The target is Roundabout 1 from Desmophyllum pertusum: MAVPPQFTETLDRVIKVTYNSVASISCRVFGFPAPTIVWSRGLVSLPQGRTTITNGTLNISNFSPQDSGTYQCKATNKLGYVRALTTLIYAKPGKNQ

The starting antibody Fv, numbered sequentially along each chain, is: VH: QVQLVQSGAEVKKPGSSVKVSCKASGYTFTRYSMHWVRQAPGQGLEWIGYINPRNNATEYNQKFKDKATITADESTNTAYMELSSLRSEDTAVYYCARADDGFAYWGQGTLVTVSS VL: DIQMTQSPSTLSASVGDRVTITCSASSSVMLLHWYQQKPGKAPKLLIYTVDFLQSGVPARFSGSGSGTEFTLTISSLQPDDFATYYCHQTDDLPLTFGQGTKVEVK

Modelled complex:
Amino acid sequence: MAVPPQFTETLDRVIKVTYNSVASISCRVFGFPAPTIVWSRGLVSLPQGRTTITNGTLNISNFSPQDSGTYQCKATNKLGYVRALTTLIYAKPGKNQ
Amino acid sequence: QVQLVQSGAEVKKPGSSVKVSCKASGYTFTRYSMHWVRQAPGQGLEWIGYINPRNNATEYNQKFKDKATITADESTNTAYMELSSLRSEDTAVYYCARADDGFAYWGQGTLVTVSS
Amino acid sequence: DIQMTQSPSTLSASVGDRVTITCSASSSVMLLHWYQQKPGKAPKLLIYTVDFLQSGVPARFSGSGSGTEFTLTISSLQPDDFATYYCHQTDDLPLTFGQGTKVEVK
């Protein structure tokens, strides 16, 4: 029995990331057939050479101020799609509230 | 600081072509796509298309695919848009803009006037 | 193509007024931006991704909405705010702008 994609966890709207750390954002989705998960950053390329996507989790190593911005997770199967946004904001160490 | 500087205004006759330049500075040119937007006199904004300078991939609004040709020269950090077979309705201000979350950086605009 | 329709087309207001401009999309969008444009000048980004204030933009500007309906609000109109405002979606190609809303002196 086919099931359209559904988020099983809410994606945080804003994530603060300190300089030179690893940003790790999970897109948790259920569906049958298993949804294909794609991460994108609008019309800007994901950080080349510093991005991995594993089991729906986006990892950005050595996070830099220019990596700040809005990222989209889109999960798709033959029955449809769901999508969510998260905005990564650079935060300097020791100044973050 | 990011800056986009466009070539100067042009007056052209119908049937000719024009090439507008947009020189970028203050950022790594190949990390962001460059977009072109037109605004006819007294009218709103229309998206024409973009180029990704890293690999020269382009996308065009269908309305302009036979009118505009977008190119880029990484060695000079300059994007170009050529308009062909000019007609009076091509009279407009043409802007370049760098994509980010929205278009945060715009050139100053290039007025192209097409008249007999 | 995603069509963006703004309302109203023209709005007369006085300094100090609360101004509200709406933008309707023909299908659901998430990447929605607002620009201000004054005559002879390039558009200026005010709000990106529905409700994030661009650096250097006064706090009296705010954005809201989801799905197909979005709003730009100026909490207390200032003389510098008389201009034309555009919404813009970057969810899907072709990128499309609303037709604009002119805010003018009452």

All structures and binding effects described here are computed, and none is measured.

## Design 1: light Met30Asp

Is the light Met30Asp variant expected to keep, gain or lose binding to the target?

Result: It is likely to lose a great deal. In CDR-L1, Met30 lies against target strand residues Arg83, Ala84 and Leu85. With aspartate, no reliable binding pose emerges. An acid might seem to suit Arg83, but the long nonpolar side chain probably matters more.

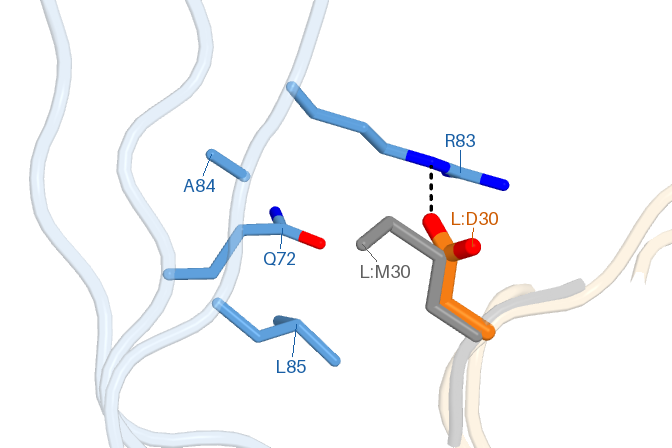
Light Met30Asp near target Arg83, Ala84 and Leu85, with the old side chain gray, the new one orange and target residues blue. In every panel, a dashed line is a polar contact in that particular model; the text follows the consensus of the predictions, so the two can differ.

## Design 2: light Leu31Tyr

What does light Leu31Tyr do to the interaction with the target?

Result: It is predicted to tighten it. This CDR-L1 leucine touches only target Leu85. Tyrosine keeps that contact, reaches target Gly42, Thr70 and Gln72, and hydrogen-bonds to the Gly42 backbone. The broad ring and polar tip apparently outweigh a lost hydrogen bond between light Thr49 and target Thr70. The swap joins the running best.

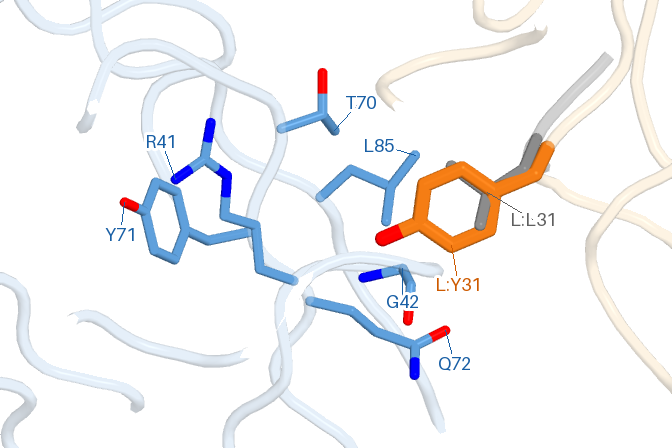
Light Leu31Tyr near target Gly42, Thr70, Gln72 and Leu85.

## Design 3: light Tyr31Gln

Is it true, as my colleague thinks, that light Tyr31Gln binds more poorly than the running best?

Result: Yes, the prediction agrees. Glutamine retains only the contact with target Leu85, although heavy Arg54 gains a hydrogen bond to target Ser45. A polar tip without the ring seems insufficient, so Tyr31 stays.

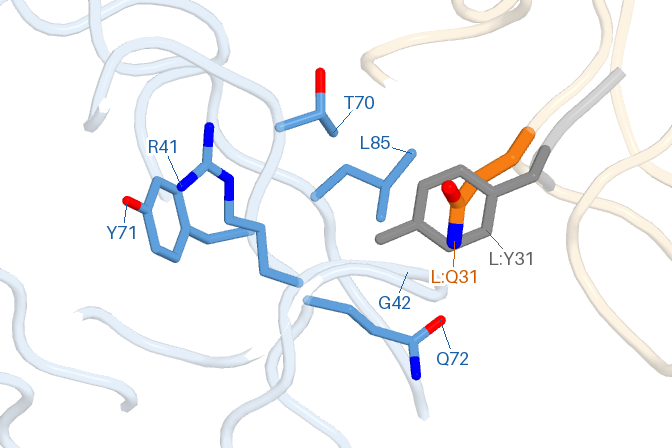
Light Tyr31Gln near target Gly42, Thr70, Gln72 and Leu85.

## Design 4: light Met30Glu

Is the light Met30Glu variant a poorer binder than the running best?

Result: Yes, it is predicted to be poorer. Glutamate still reaches target Arg83 and Leu85, but loses Ala84 and forms no salt bridge. Placing a charge against this partly nonpolar patch is probably costly. Met30 stays.

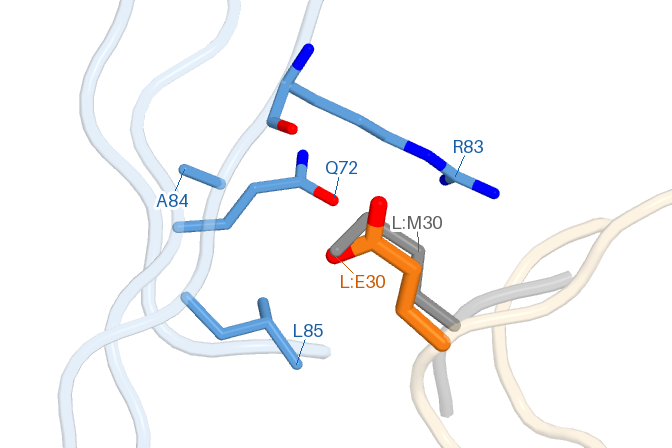
Light Met30Glu near target Arg83, Ala84 and Leu85.

## Design 5: heavy Thr28Ser

What happens to binding when the binder carries heavy Thr28Ser?

Result: Binding probably stays level. Thr28 in CDR-H1 only grazes target Gln66, and serine makes no lasting contact. Light Phe52 also slips off target Arg13. The missing methyl group seems to matter little, and the swap is not kept.

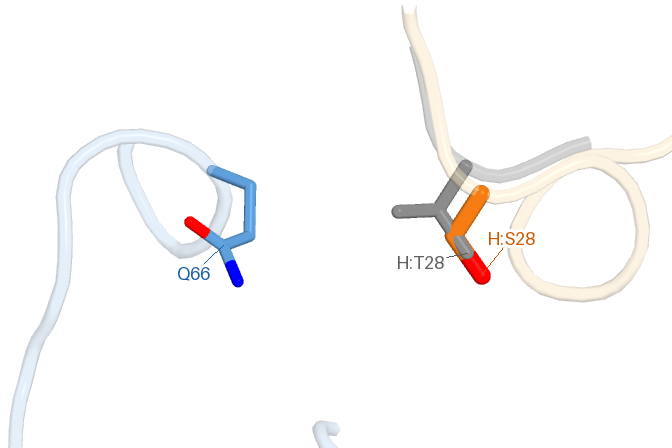
Heavy Thr28Ser near target Gln66.

## Design 6: light Phe52Ile

Should we expect light Phe52Ile to keep, gain or lose binding?

Result: It is likely to gain binding. In CDR-L2, phenylalanine rests on target Arg13, Val14 and Thr87, while isoleucine touches only Arg13. Light Thr49 gains a hydrogen bond to that arginine, but heavy Ser33 and light Leu95 lose contacts with target Leu43. The smaller side chain may let the loop settle, though the contacts do not clearly explain the gain. Ile52 is carried forward.

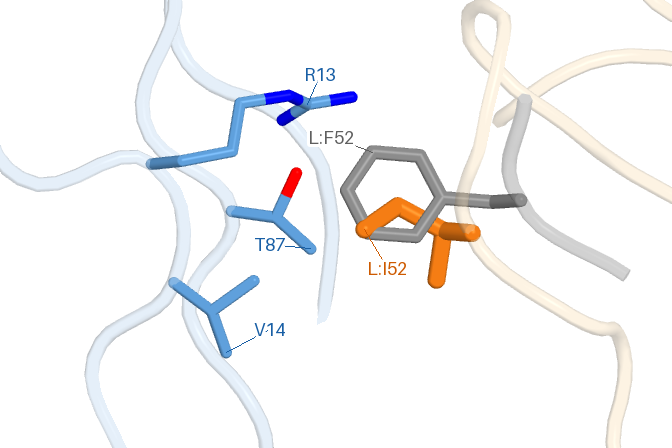
Light Phe52Ile near target Arg13, Val14 and Thr87.

## Design 7: heavy Ala99Leu

How does heavy Ala99Leu affect the interaction?

Result: The predicted interaction holds, with no notable change. Both side chains at this CDR-H3 position touch target Leu43. Light Tyr31 gains a hydrogen bond to the target Thr70 backbone, while heavy Asp100 loses its salt bridge to target Arg41 and light Thr90 leaves Leu43. These changes may cancel out. The running best keeps Ala99.

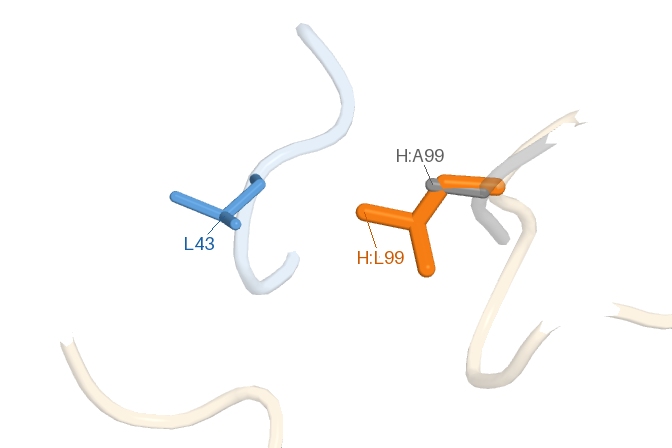
Heavy Ala99Leu near target Leu43.

## Design 8: heavy Ser33Arg and light Tyr31Leu

Is my colleague right that heavy Ser33Arg with light Tyr31Leu binds more poorly than the running best?

Result: Yes, predicted binding is far weaker. Ser33 in CDR-H1 only brushes target Leu43, whereas arginine hydrogen-bonds to its backbone. Leucine at light 31, however, gives up all of tyrosine's contacts except target Leu85. The salt bridge to target Arg41 disappears, as do two contacts with target Arg13. Design 2 suggests that removing tyrosine contributes, but the two swaps' shares cannot be separated. Neither is kept.

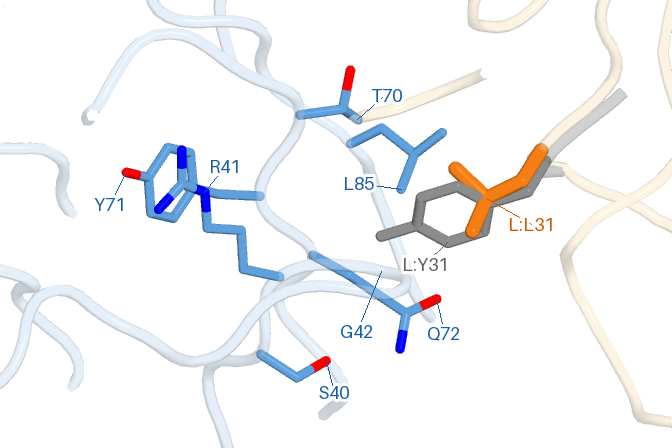
Light Tyr31Leu near target Gly42, Thr70, Gln72 and Leu85.

## Design 9: light Thr90Ile

Does light Thr90Ile make a poorer binder than the running best?

Result: Yes, a much poorer one in the prediction. Thr90 in CDR-L3 sits against target Leu43, but isoleucine only skims Gly42 and Leu43. New contacts from heavy Tyr32 and light Leu95 do not compensate. The larger side chain may fit badly beside this target loop despite being hydrophobic. Thr90 stays.

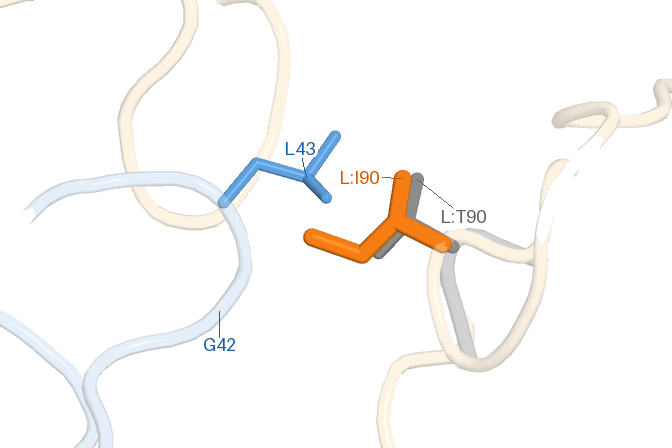
Light Thr90Ile near target Gly42 and Leu43.

## Design 10: light Asp51Ser

What happens to binding with light Asp51Ser?

Result: Binding probably deteriorates. Asp51 in CDR-L2 forms a salt bridge with target Arg13, which the short, neutral serine hardly reaches. Extra packing by light Thr49 and Leu95 apparently cannot replace the charge pair. Asp51 stays.

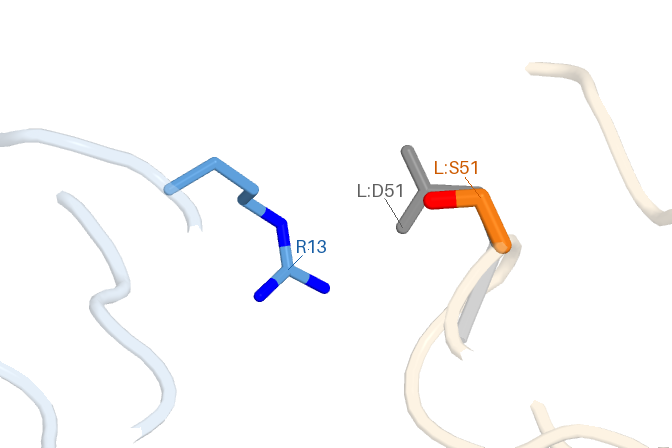
Light Asp51Ser near target Arg13.

## Design 11: heavy Arg54Ser

Is heavy Arg54Ser expected to keep, gain or lose binding?

Result: It is likely to keep it. Arg54 in CDR-H2 has only a marginal contact with target Gln48, and serine has no stable contact. Light Tyr48 picks up target Thr87. Position 54 seems peripheral, and the running best is unchanged.

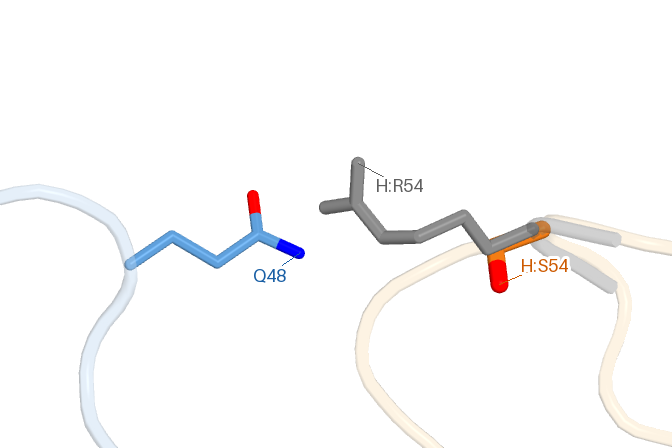
Heavy Arg54Ser near target Gln48.

## Design 12: light Leu95Trp

What does light Leu95Trp do to the interaction?

Result: It tightens the modelled interaction. Leu95 in CDR-L3 now scarcely meets target Leu43. Tryptophan packs against it, and heavy Tyr50 joins in as heavy Ala99 withdraws. Light Tyr31 trades packing on target Gly42 and Thr70 for a hydrogen bond to Gln72. The large ring plausibly covers the hydrophobic Leu43 better. Trp95 enters the running best.

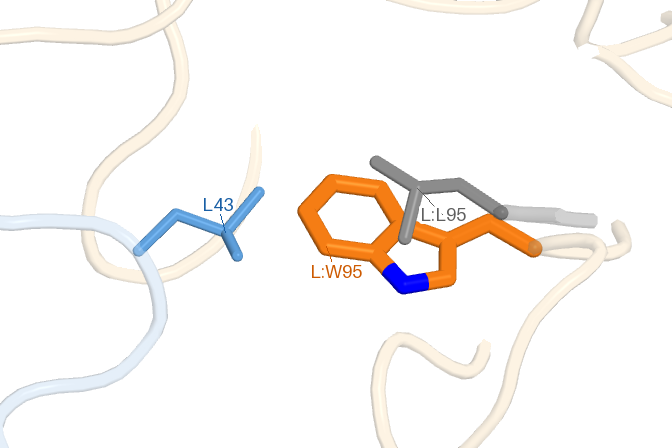
Light Leu95Trp near target Leu43.

## Design 13: light Met30Glu

Is it true, as my colleague thinks, that light Met30Glu binds more poorly than the present running best?

Result: Yes, and the predicted loss is large. Of methionine's three target partners, glutamate keeps only Leu85. Light Tyr31 loses its hydrogen bond to target Gln72, and light Thr49 and Ile52 lose contacts with target Arg13. Again the site appears to prefer a nonpolar side chain to an acid, so Met30 stays.

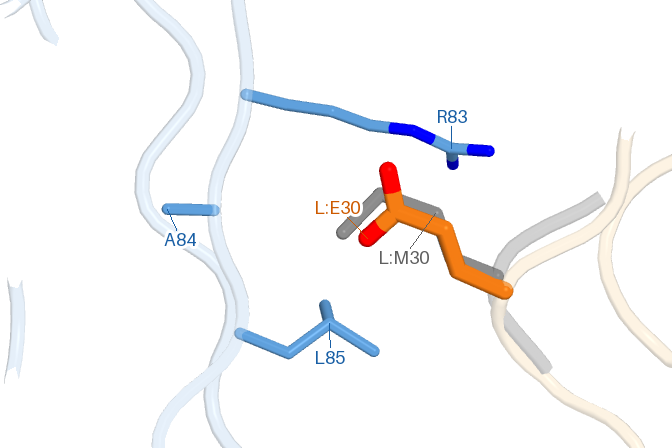
Light Met30Glu near target Arg83, Ala84 and Leu85.

## Design 14: light Leu32Val

Is the light Leu32Val variant a poorer binder than the running best?

Result: No, it is predicted to be equivalent. Neither side chain at this CDR-L1 position makes steady contact with the target, which probably explains the tolerance. A new salt bridge between heavy Arg31 and target Asp67 brings no evident benefit. Leu32 stays.

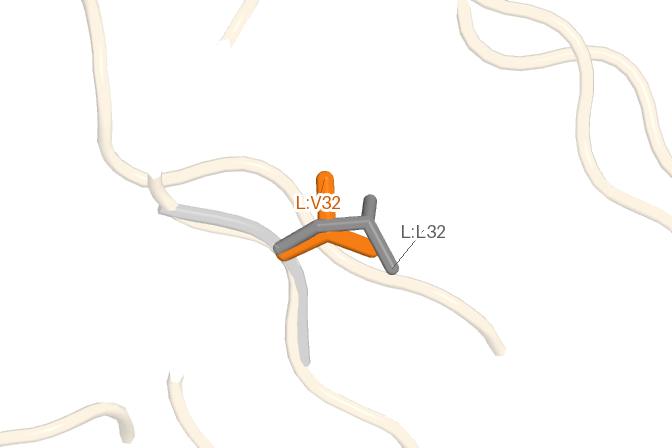
Light Leu32Val, with no target residue close enough to be drawn.

## Design 15: light Thr49Asn

What happens to binding when the binder carries light Thr49Asn?

Result: Binding probably deteriorates. Here Thr49 in CDR-L2 has a backbone hydrogen bond with target Arg13 and a hydrogen bond to target Thr70. Asparagine keeps both and adds contact with target Leu85, so its own contacts do not explain the loss. The cost may lie elsewhere, as heavy Asp101 leaves target Gly69 and light Ile52 leaves Arg13. The swap is dropped.

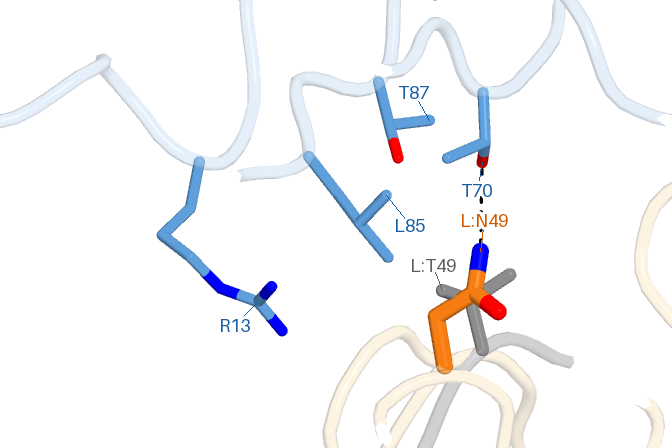
Light Thr49Asn near target Arg13, Thr70 and Leu85.

## Design 16: heavy Asp100Glu

Would heavy Asp100Glu be expected to keep, gain or lose binding?

Result: It is likely to lose binding. Asp100 in CDR-H3 forms a salt bridge with target Arg41. Glutamate has the same charge but makes no steady contact, suggesting that its extra methylene misplaces the acid group. Asp100 stays.

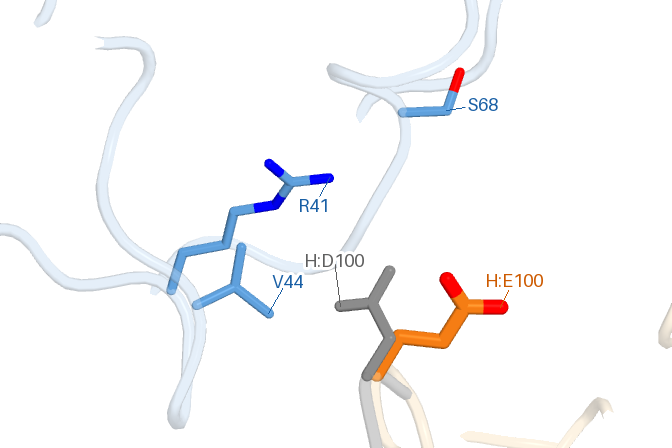
Heavy Asp100Glu near target Arg41, Val44 and Ser68.

## Design 17: heavy Ala99Leu and light Thr49Val

What do heavy Ala99Leu and light Thr49Val together do to the interaction?

Result: They are predicted to tighten it. Ala99 only grazes target Val44, whereas leucine packs against target Leu43. Valine, shaped like threonine but nonpolar, keeps the backbone hydrogen bond with target Arg13 and replaces the bond to Thr70 with packing. Heavy Arg31 gains contacts with target Gln66, while light Ile52 leaves Arg13 and light Trp95 leaves Leu43. Ala99Leu alone was neutral on an earlier running best and Thr49Val is untested alone, so the credit belongs to the pair. Both are kept.

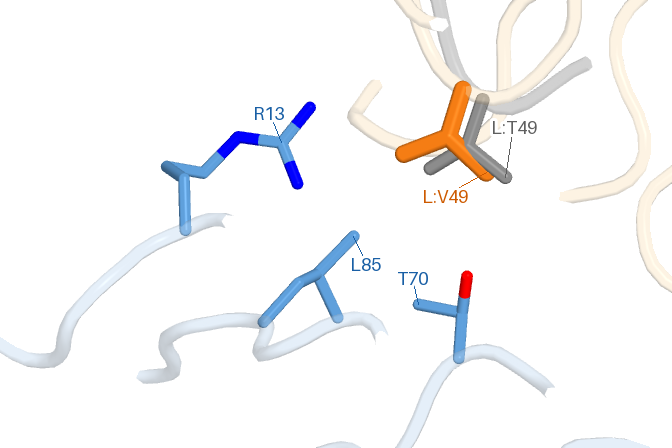
Light Thr49Val near target Arg13, Thr70 and Leu85.

## The overall best

Design 17 is the overall best and is predicted to bind far better than the start, with a confidently modelled interface. It carries heavy Ala99Leu and light Leu31Tyr, Thr49Val, Phe52Ile and Leu95Trp.

Its sequence is: VH: QVQLVQSGAEVKKPGSSVKVSCKASGYTFTRYSMHWVRQAPGQGLEWIGYINPRNNATEYNQKFKDKATITADESTNTAYMELSSLRSEDTAVYYCARLDDGFAYWGQGTLVTVSS VL: DIQMTQSPSTLSASVGDRVTITCSASSSVMYLHWYQQKPGKAPKLLIYVVDILQSGVPARFSGSGSGTEFTLTISSLQPDDFATYYCHQTDDLPWTFGQGTKVEVK

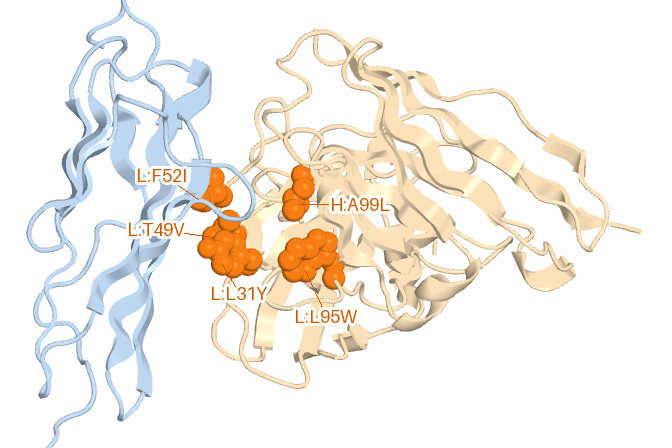
The final complex, with the target pale blue, the binder pale orange and side chains that differ from the start as orange spheres.

## What this target wants

Along the target strands bearing Thr70, Gln72 and Leu85, the predictions favor broad packing with a few hydrogen bonds. That means nonpolar methionine at light 30, tyrosine at light 31, and heavy Asp101 bonding to Thr70. Isoleucine is preferred to phenylalanine at light 52, where it finally rests on target Val14 and Thr87.

The predictions also favor acids paired with the target's arginines: light Asp51 with Arg13 and heavy Asp100 with Arg41. Light Asp91 pairs with Arg83, although no swap tests it.

Target Leu43 appears to want hydrophobic cover, finally supplied by heavy Tyr50 and Leu99. Leu99 is favored together with valine at light 49. Tryptophan is favored at light 95, though its own Leu43 contact does not persist.

The predictions argue against acids at light 30, leucine or glutamine at light 31, asparagine at light 49, serine at light 51, isoleucine at light 90 and glutamate at heavy 100. The smaller side chains tried at heavy 28, heavy 54 and light 32 make little predicted difference.